A minibinder for an SprT-like domain

The surface this binder covered, on an SprT-like domain-containing protein from an Acidobacteriota bacterium, consisted of an exposed strand edge and a neighboring helical face rich in phenylalanine and leucine. All structures were models, and whether a change strengthened, weakened or maintained binding was likewise computed, never measured.

The target sequence: MRENWASELFGDYTPETMLIRVWMRTAVRKEITSFGTFLSTLCHEFCHHLDFQQFRFPDSWHTRGFYERAAALYHHARDTAPKRLFWVPVAGGRWRIDWPRTNRGA

The 76-residue starting binder: GIEVKSVTKDKNGNITITFTLRPDDSPEDFADNILKNLKALADKKELPDEMIEQLLGDDDDDDDDDDDDDALFIYR

Folding the sequences together gives this model.
Amino acid sequence: MRENWASELFGDYTPETMLIRVWMRTAVRKEITSFGTFLSTLCHEFCHHLDFQQFRFPDSWHTRGFYERAAALYHHARDTAPKRLFWVPVAGGRWRIDWPRTNRGA
Amino acid sequence: GIEVKSVTKDKNGNITITFTLRPDDSPEDFADNILKNLKALADKKELPDEMIEQLLGDDDDDDDDDDDDDALFIYR
Repeated sequence: MRENWASELFGDYTPETMLIRVWMRTAVRKEITSFGTFLSTLCHEFCHHLDFQQFRFPDSWHTRGFYERAAALYHHARDTAPKRLFWVPVAGGRWRIDWPRTNRGA
Repeated sequence: GIEVKSVTKDKNGNITITFTLRPDDSPEDFADNILKNLKALADKKELPDEMIEQLLGDDDDDDDDDDDDDALFIYR
């Protein structure tokens, strides 16, 4: 089982201390994280910060809406056009972004 | 805004950057200022050398194309 490795690959957010941690080199990848991935990770964890501190949710789940907000924040920060997100189902009723299709726009 | 609390590098080359946030940070202010804030940290050498080159270089392409299998369906 490898959920711990996948679940903490690039970063995390601790609501009690309002800290974001980002790992620039991970055990899975073994190379330095690109700046785009680093910024995407910051936007992702900042969305957890918003959910807990401003929206006052007791939990912050990785819904499709969450990923859409994180992507929008990323593109705002980069000053780039927002991308339409395409999705691929994965095990356990979860979803991931299909980055090749998302980047193509189709 | 966002501030660096620490940058650590272990013996295996794992680099961890820890950032502090404020409870009233807005998403608009975060997004409008994050690149500027990161460049300021780079100027102070508060970031890893590899990230400094990405932030200060002119040939930076959109390089988020290989992050599709990690943060997007990870359990916490």

The binder's second strand paired with target residues M18 to M24. Its first two helices covered the target's F35, F38, L42 and F46, and an aspartate-rich tail followed. Each design was compared with the reference, the best sequence so far, and substitution positions always refer to the binder.

The first design changed T to L at position 16, I to S at 17, A to D at 31 and L to E at 55. Its predicted binding was far weaker than the reference's. No reliable pose emerged. The original residues had touched target W23, M24, H76 and F35, so burying new charges or losing the threonine's hydrogen bond may have hurt.

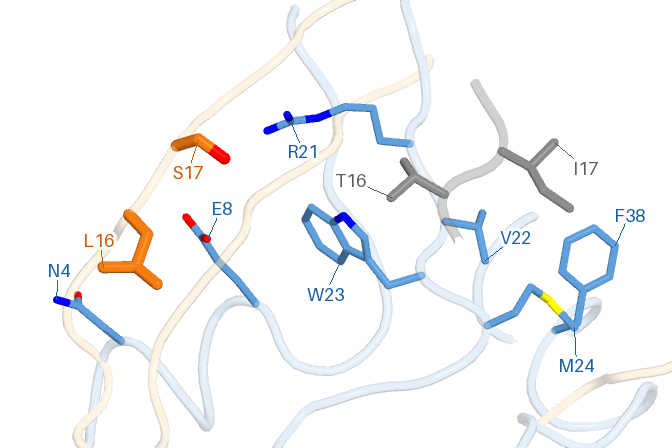
Substitutions at 16 and 17, laid onto the earlier pose near target R21, W23 and M24, with old side chains gray, new ones orange and target residues blue. The close-ups each come from a single predicted structure, whose polar contacts are dashed; the text goes by what most predictions agree on, which may be fewer bonds.

With L to F at position 21, E to R at 50, D to E at 63 and D to N at 68, the predicted change in binding was negligible. The pose shifted, but F21 still lay against target Y13, I20, F46 and H49, suggesting room for a ring. R50 only grazed target I32.

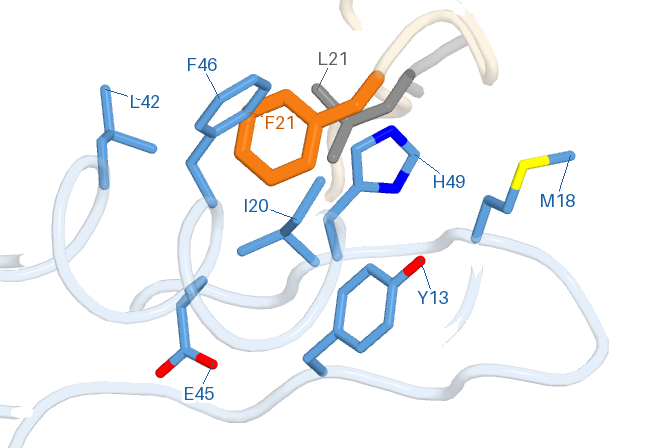
L to F at position 21, among target Y13, I20, F46 and H49.

In this binder, L to A at position 72 and Y to Q at 75 were predicted to leave binding about the same. The leucine's contacts with target Y67 and W99 vanished, so the tail apparently contributed little at this stage.

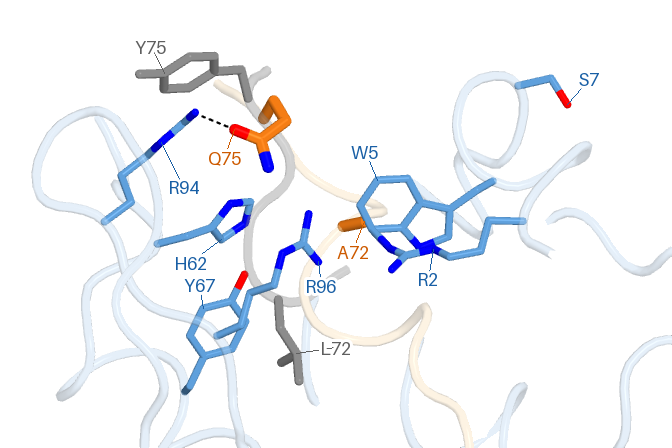
L to A at 72 and Y to Q at 75, with target S7, H62 and Y67.

The call for D to N at position 25 and I to S at 74 was that predicted binding stayed flat. N25 kept the backbone hydrogen bond to target Q54, which needs no charge. S74 let go of target A6 and S7.

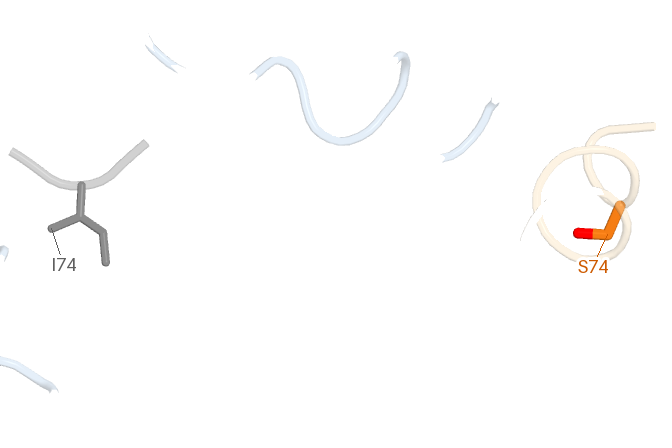
I to S at position 74, with the old binder laid onto the new pose and no target residue close enough to draw.

Computed against the reference, L to D at position 35 and A to I at 71 came out about even. Position 35 lost its contact with target F35, while I71 found target R96. The pose shifted, perhaps letting new contacts offset lost ones.

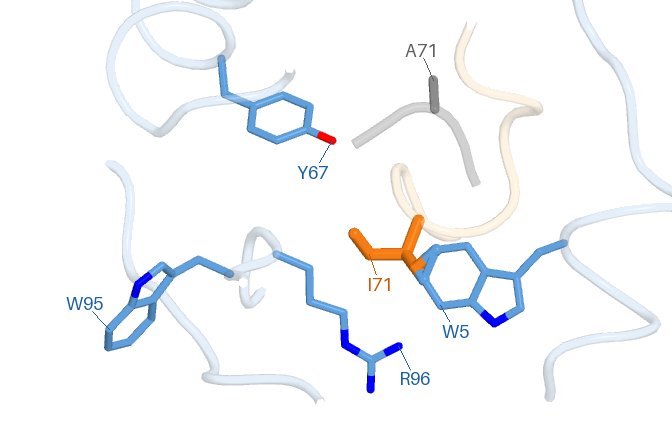
A to I at position 71 near target Y67 and R96, with the old binder laid onto the new pose.

For N to D at position 12 and D to K at 63, predicted binding was steady. The original residues had only brushed target R25 and R78, which may be why their charges mattered little.

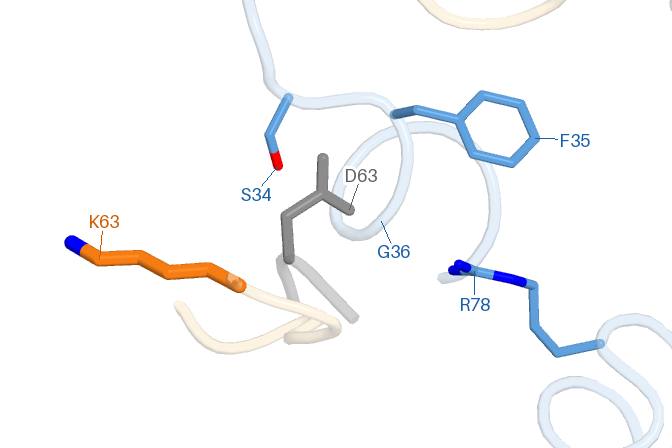
D to K at position 63, with target S34, F35 and R78.

Another design changed I to V at position 34, D to V at 65, L to F at 72 and Y to Q at 75. Its predicted binding was on par with the reference's. The shorter V34 kept target L39 but no longer reached L42, and F72 found no stable partner.

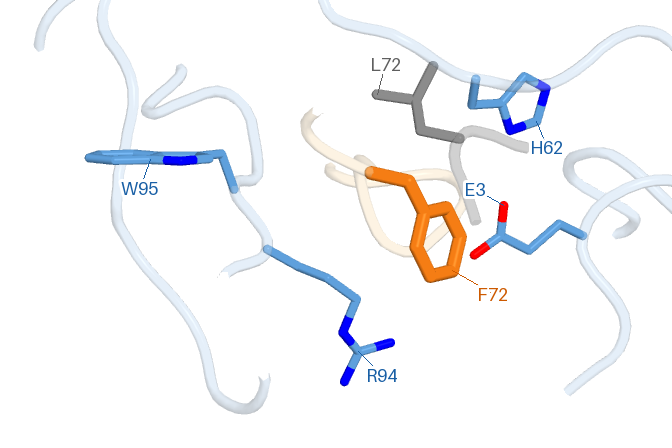
L to F at position 72 near target H62 and R94, with the old binder laid onto the new pose.

N to K at position 14 and M to F at 51 produced no appreciable change in computed binding. K14 lay against target W23, and F51 added target F35 to the methionine's M24 and F38. The patch seemed to accept a ring without rewarding it.

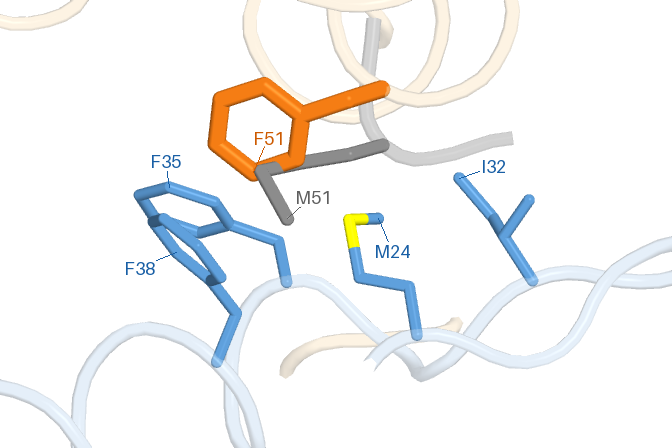
M to F at position 51, beside target M24, F35 and F38.

Together, F to M at position 19, F to V at 30, I to L at 34 and Y to K at 75 were predicted to reduce binding. M19 lost target V22 and F38, while V30 lost target L42, C43 and L73. Both rings had filled broad hydrophobic spaces, so either loss could have been responsible.

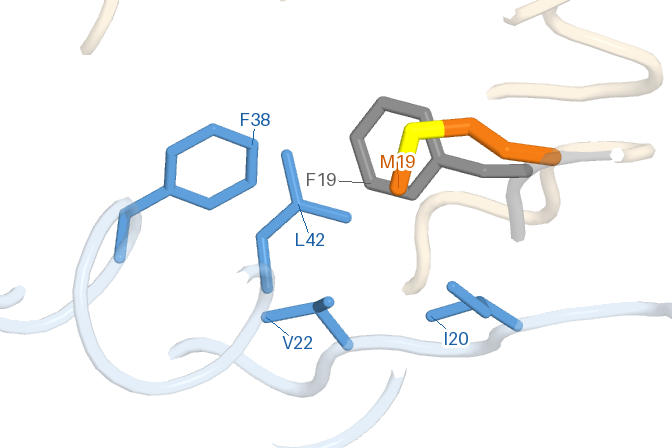
F to M at position 19, with target I20, V22, F38 and L42.

For I to V at position 17 and Y to A at 75, the prediction was that binding went up. V17 kept its backbone pairing with target V22 but lost its contact with M24, and A75 merely grazed target H62. These contacts did not explain the gain. This design became the reference.

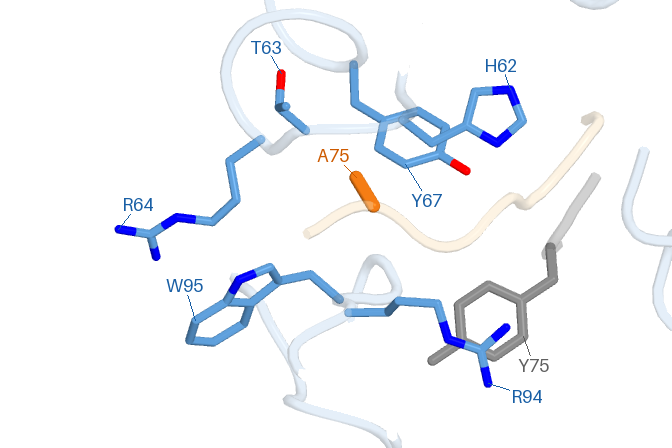
Y to A at position 75 near target H62 and Y67, with the old binder laid onto the new pose.

Computed against that reference, I to V at position 15, D to L at 69, D to K at 70 and I to L at 74 were positive for binding. V15 stayed paired with target M24. Where D69 had lacked a partner, L69 nestled against target A71, H75 and W99. K70 also rested on that tryptophan, and L74 formed a backbone pairing with target F10. Anchoring the tail on nonpolar surface probably helped, and all four substitutions were carried forward.

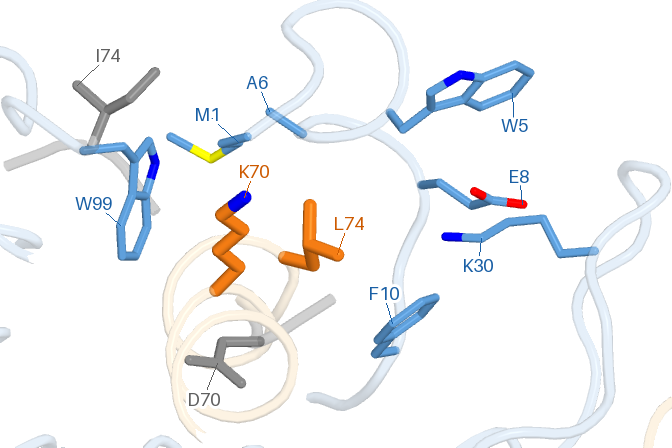
I to L at 74 and D to K at 70 near target F10 and W99, with the old binder laid onto the new pose.

With N to M at position 14 and D to A at 68, predicted binding was higher. M14 traded a hydrogen bond to target T26 for packing against W23 and R25. A68 gave up a salt bridge to target R78 and a hydrogen bond to T37, but kept its backbone bond to S40 and gained contact with Y74. The aspartate's bonds may not have repaid the cost of shedding water, though neither substitution was tested alone. Both entered the reference.

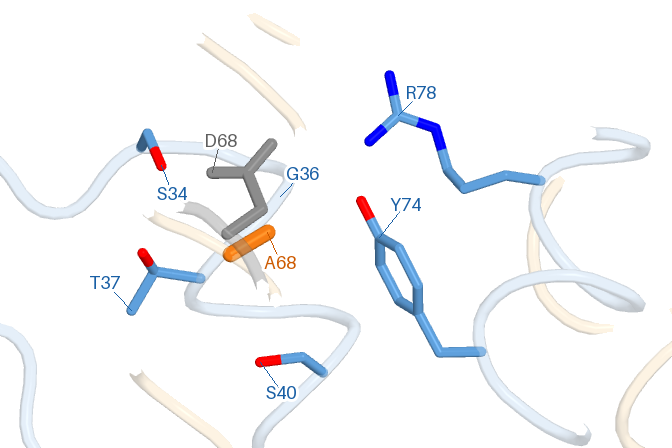
D to A at position 68, among target G36, S40, Y74 and R78.

The next design changed P to G at position 23, A to V at 31, L to I at 69 and K to E at 70. Its predicted binding was weaker than the reference's. G23 loosened the contact with target M18, and I69 lost target K83 and L85, while V31 and E70 kept their partners. A floppier loop or a poorer tail fit could account for the drop.

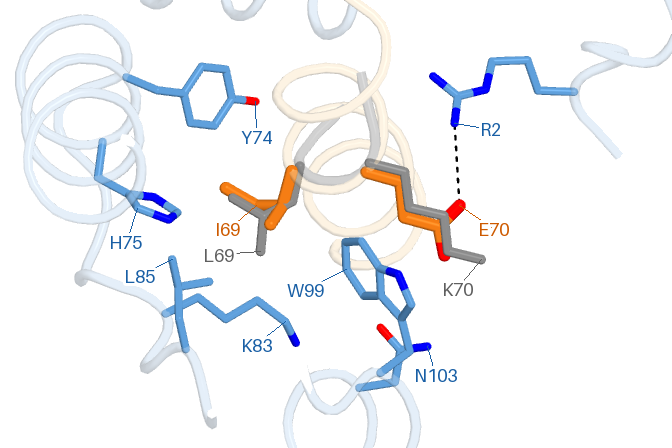
L to I at 69 and K to E at 70, with target H75, K83, L85 and W99.

For F to D at position 30, A to E at 31, E to K at 50 and A to D at 68, the computed change in binding was a large decrease. D68 regained its salt bridge with target R78, but D30 retained only target F46 from the ring's hydrophobic pocket. A charge in that pocket was the likeliest cause.

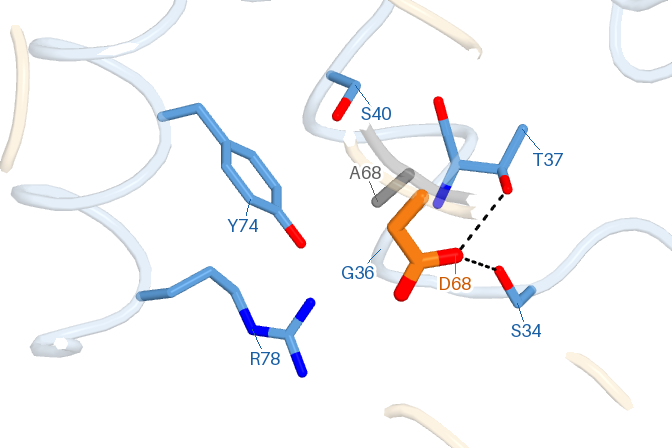
A to D at position 68, with target S34, T37, S40 and R78.

L to G at position 38 and A to G at 68 were predicted to reduce binding sharply. G38 lost target F35 and L42, and G68 kept only its backbone bond to target S40. Glycine removes packing surface and tends to destabilize helices, and both effects may have applied.

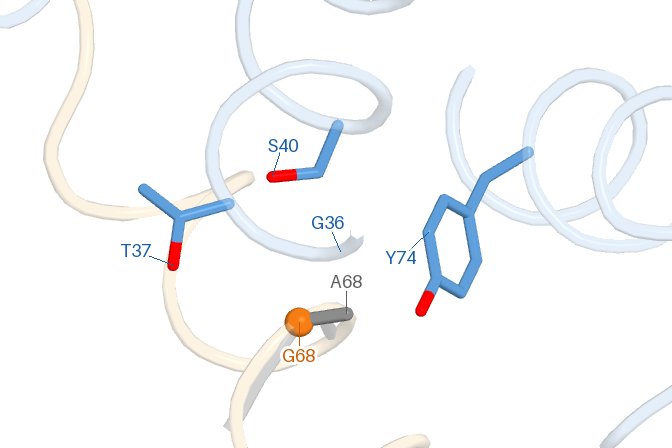
A to G at position 68, with target G36, S40 and Y74.

The call for F to M at position 30 and K to F at 70 was that predicted binding fell steeply. F70 still touched target W99, but M30 lost target L42 and C43. A flexible hydrophobic chain seemed a poor replacement for the ring, though position 70 could have shared the blame.

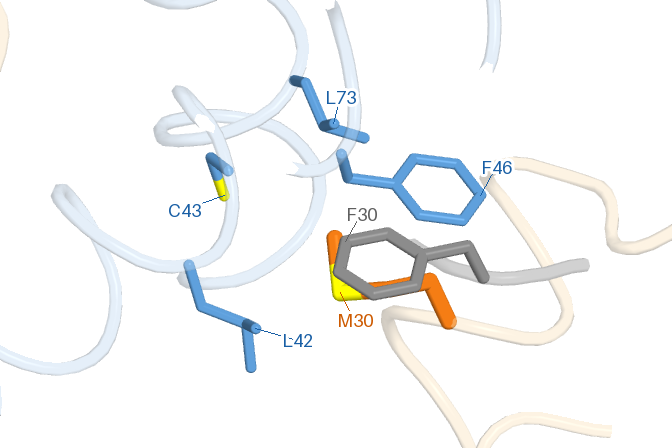
F to M at position 30, facing target L42, C43, F46 and L73.

Computed against the reference, F to H at position 19, D to N at 66, L to I at 69 and F to W at 73 were strongly negative for binding. H19 kept its backbone pairing but, like methionine earlier, lost target V22 and F38. N66 reduced a salt bridge with target K83 to a hydrogen bond, I69 again lost target L85, and W73 lost target W87. Any of these could have contributed.

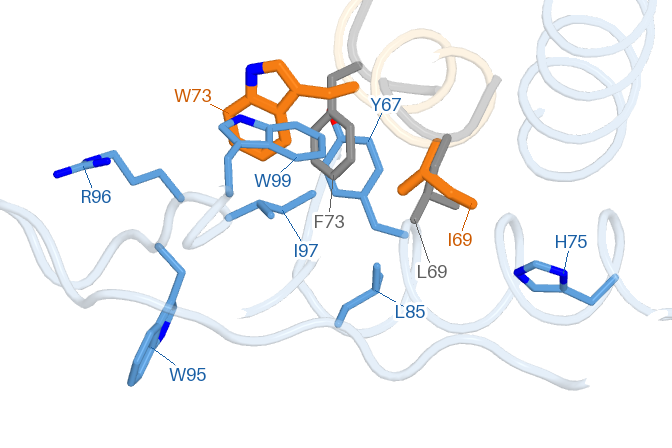
F to W at 73 and L to I at 69, with target Y67, L85, I97 and W99.

For M to L at position 14, P to R at 27, F to Y at 30 and L to F at 74, predicted binding held steady. Y30 preserved the ring's packing against target C43, F46 and L73, and hydrogen bonded to the backbone of target L42. L14, R27 and F74 stayed on target W23, L50 and F10, respectively.

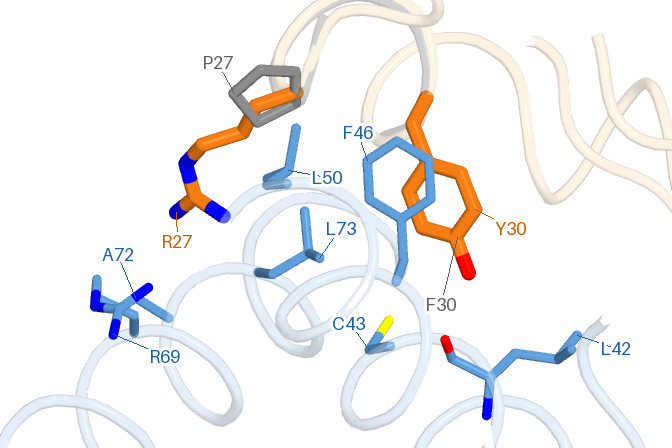
F to Y at 30 and P to R at 27, with target L42, F46, L50 and L73.

The best design overall was the one that introduced M14 and A68, on top of V15, V17, L69, K70, L74 and A75. Its predicted binding was far stronger than the starting binder's, with a confidently modelled interface.

Its sequence: GIEVKSVTKDKNGMVTVTFTLRPDDSPEDFADNILKNLKALADKKELPDEMIEQLLGDDDDDDDDDDALKALFLAR

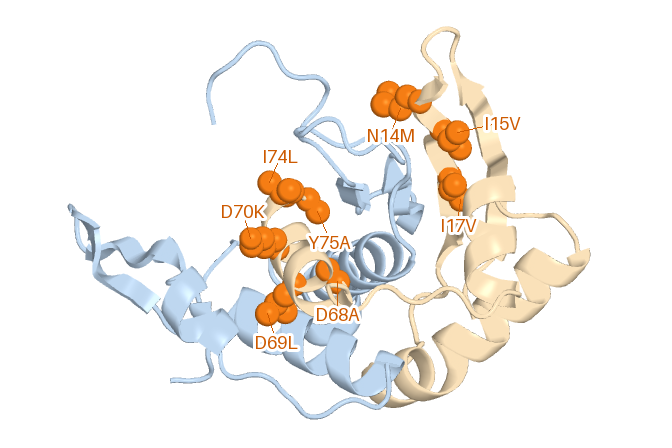
The final complex, with the target pale blue, the binder pale orange and side chains that differ from the start as orange spheres.

The predictions favored a binder strand paired with target M18 to M24, where valine sufficed at binder positions 15 and 17, and a hydrophobic core over the target's F35, F38, L42 and F46. That meant phenylalanine at binder position 19, phenylalanine or tyrosine at 30, and leucine at 38. Binder positions 21 and 51 also accepted rings, and methionine or leucine at 14 suited target W23.

In the tail, they favored nonpolar contacts over an unbroken run of aspartates: alanine at 68 against target Y74, leucine at 69 and phenylalanine at 73 around target W99, and leucine or phenylalanine at 74 on target F10. They argued against charges in the core, glycine in the contacting helices, isoleucine at 69, methionine or histidine at 19, and loss of the ring at 30. Because the substitutions came in groups, each of these preferences remained an inference.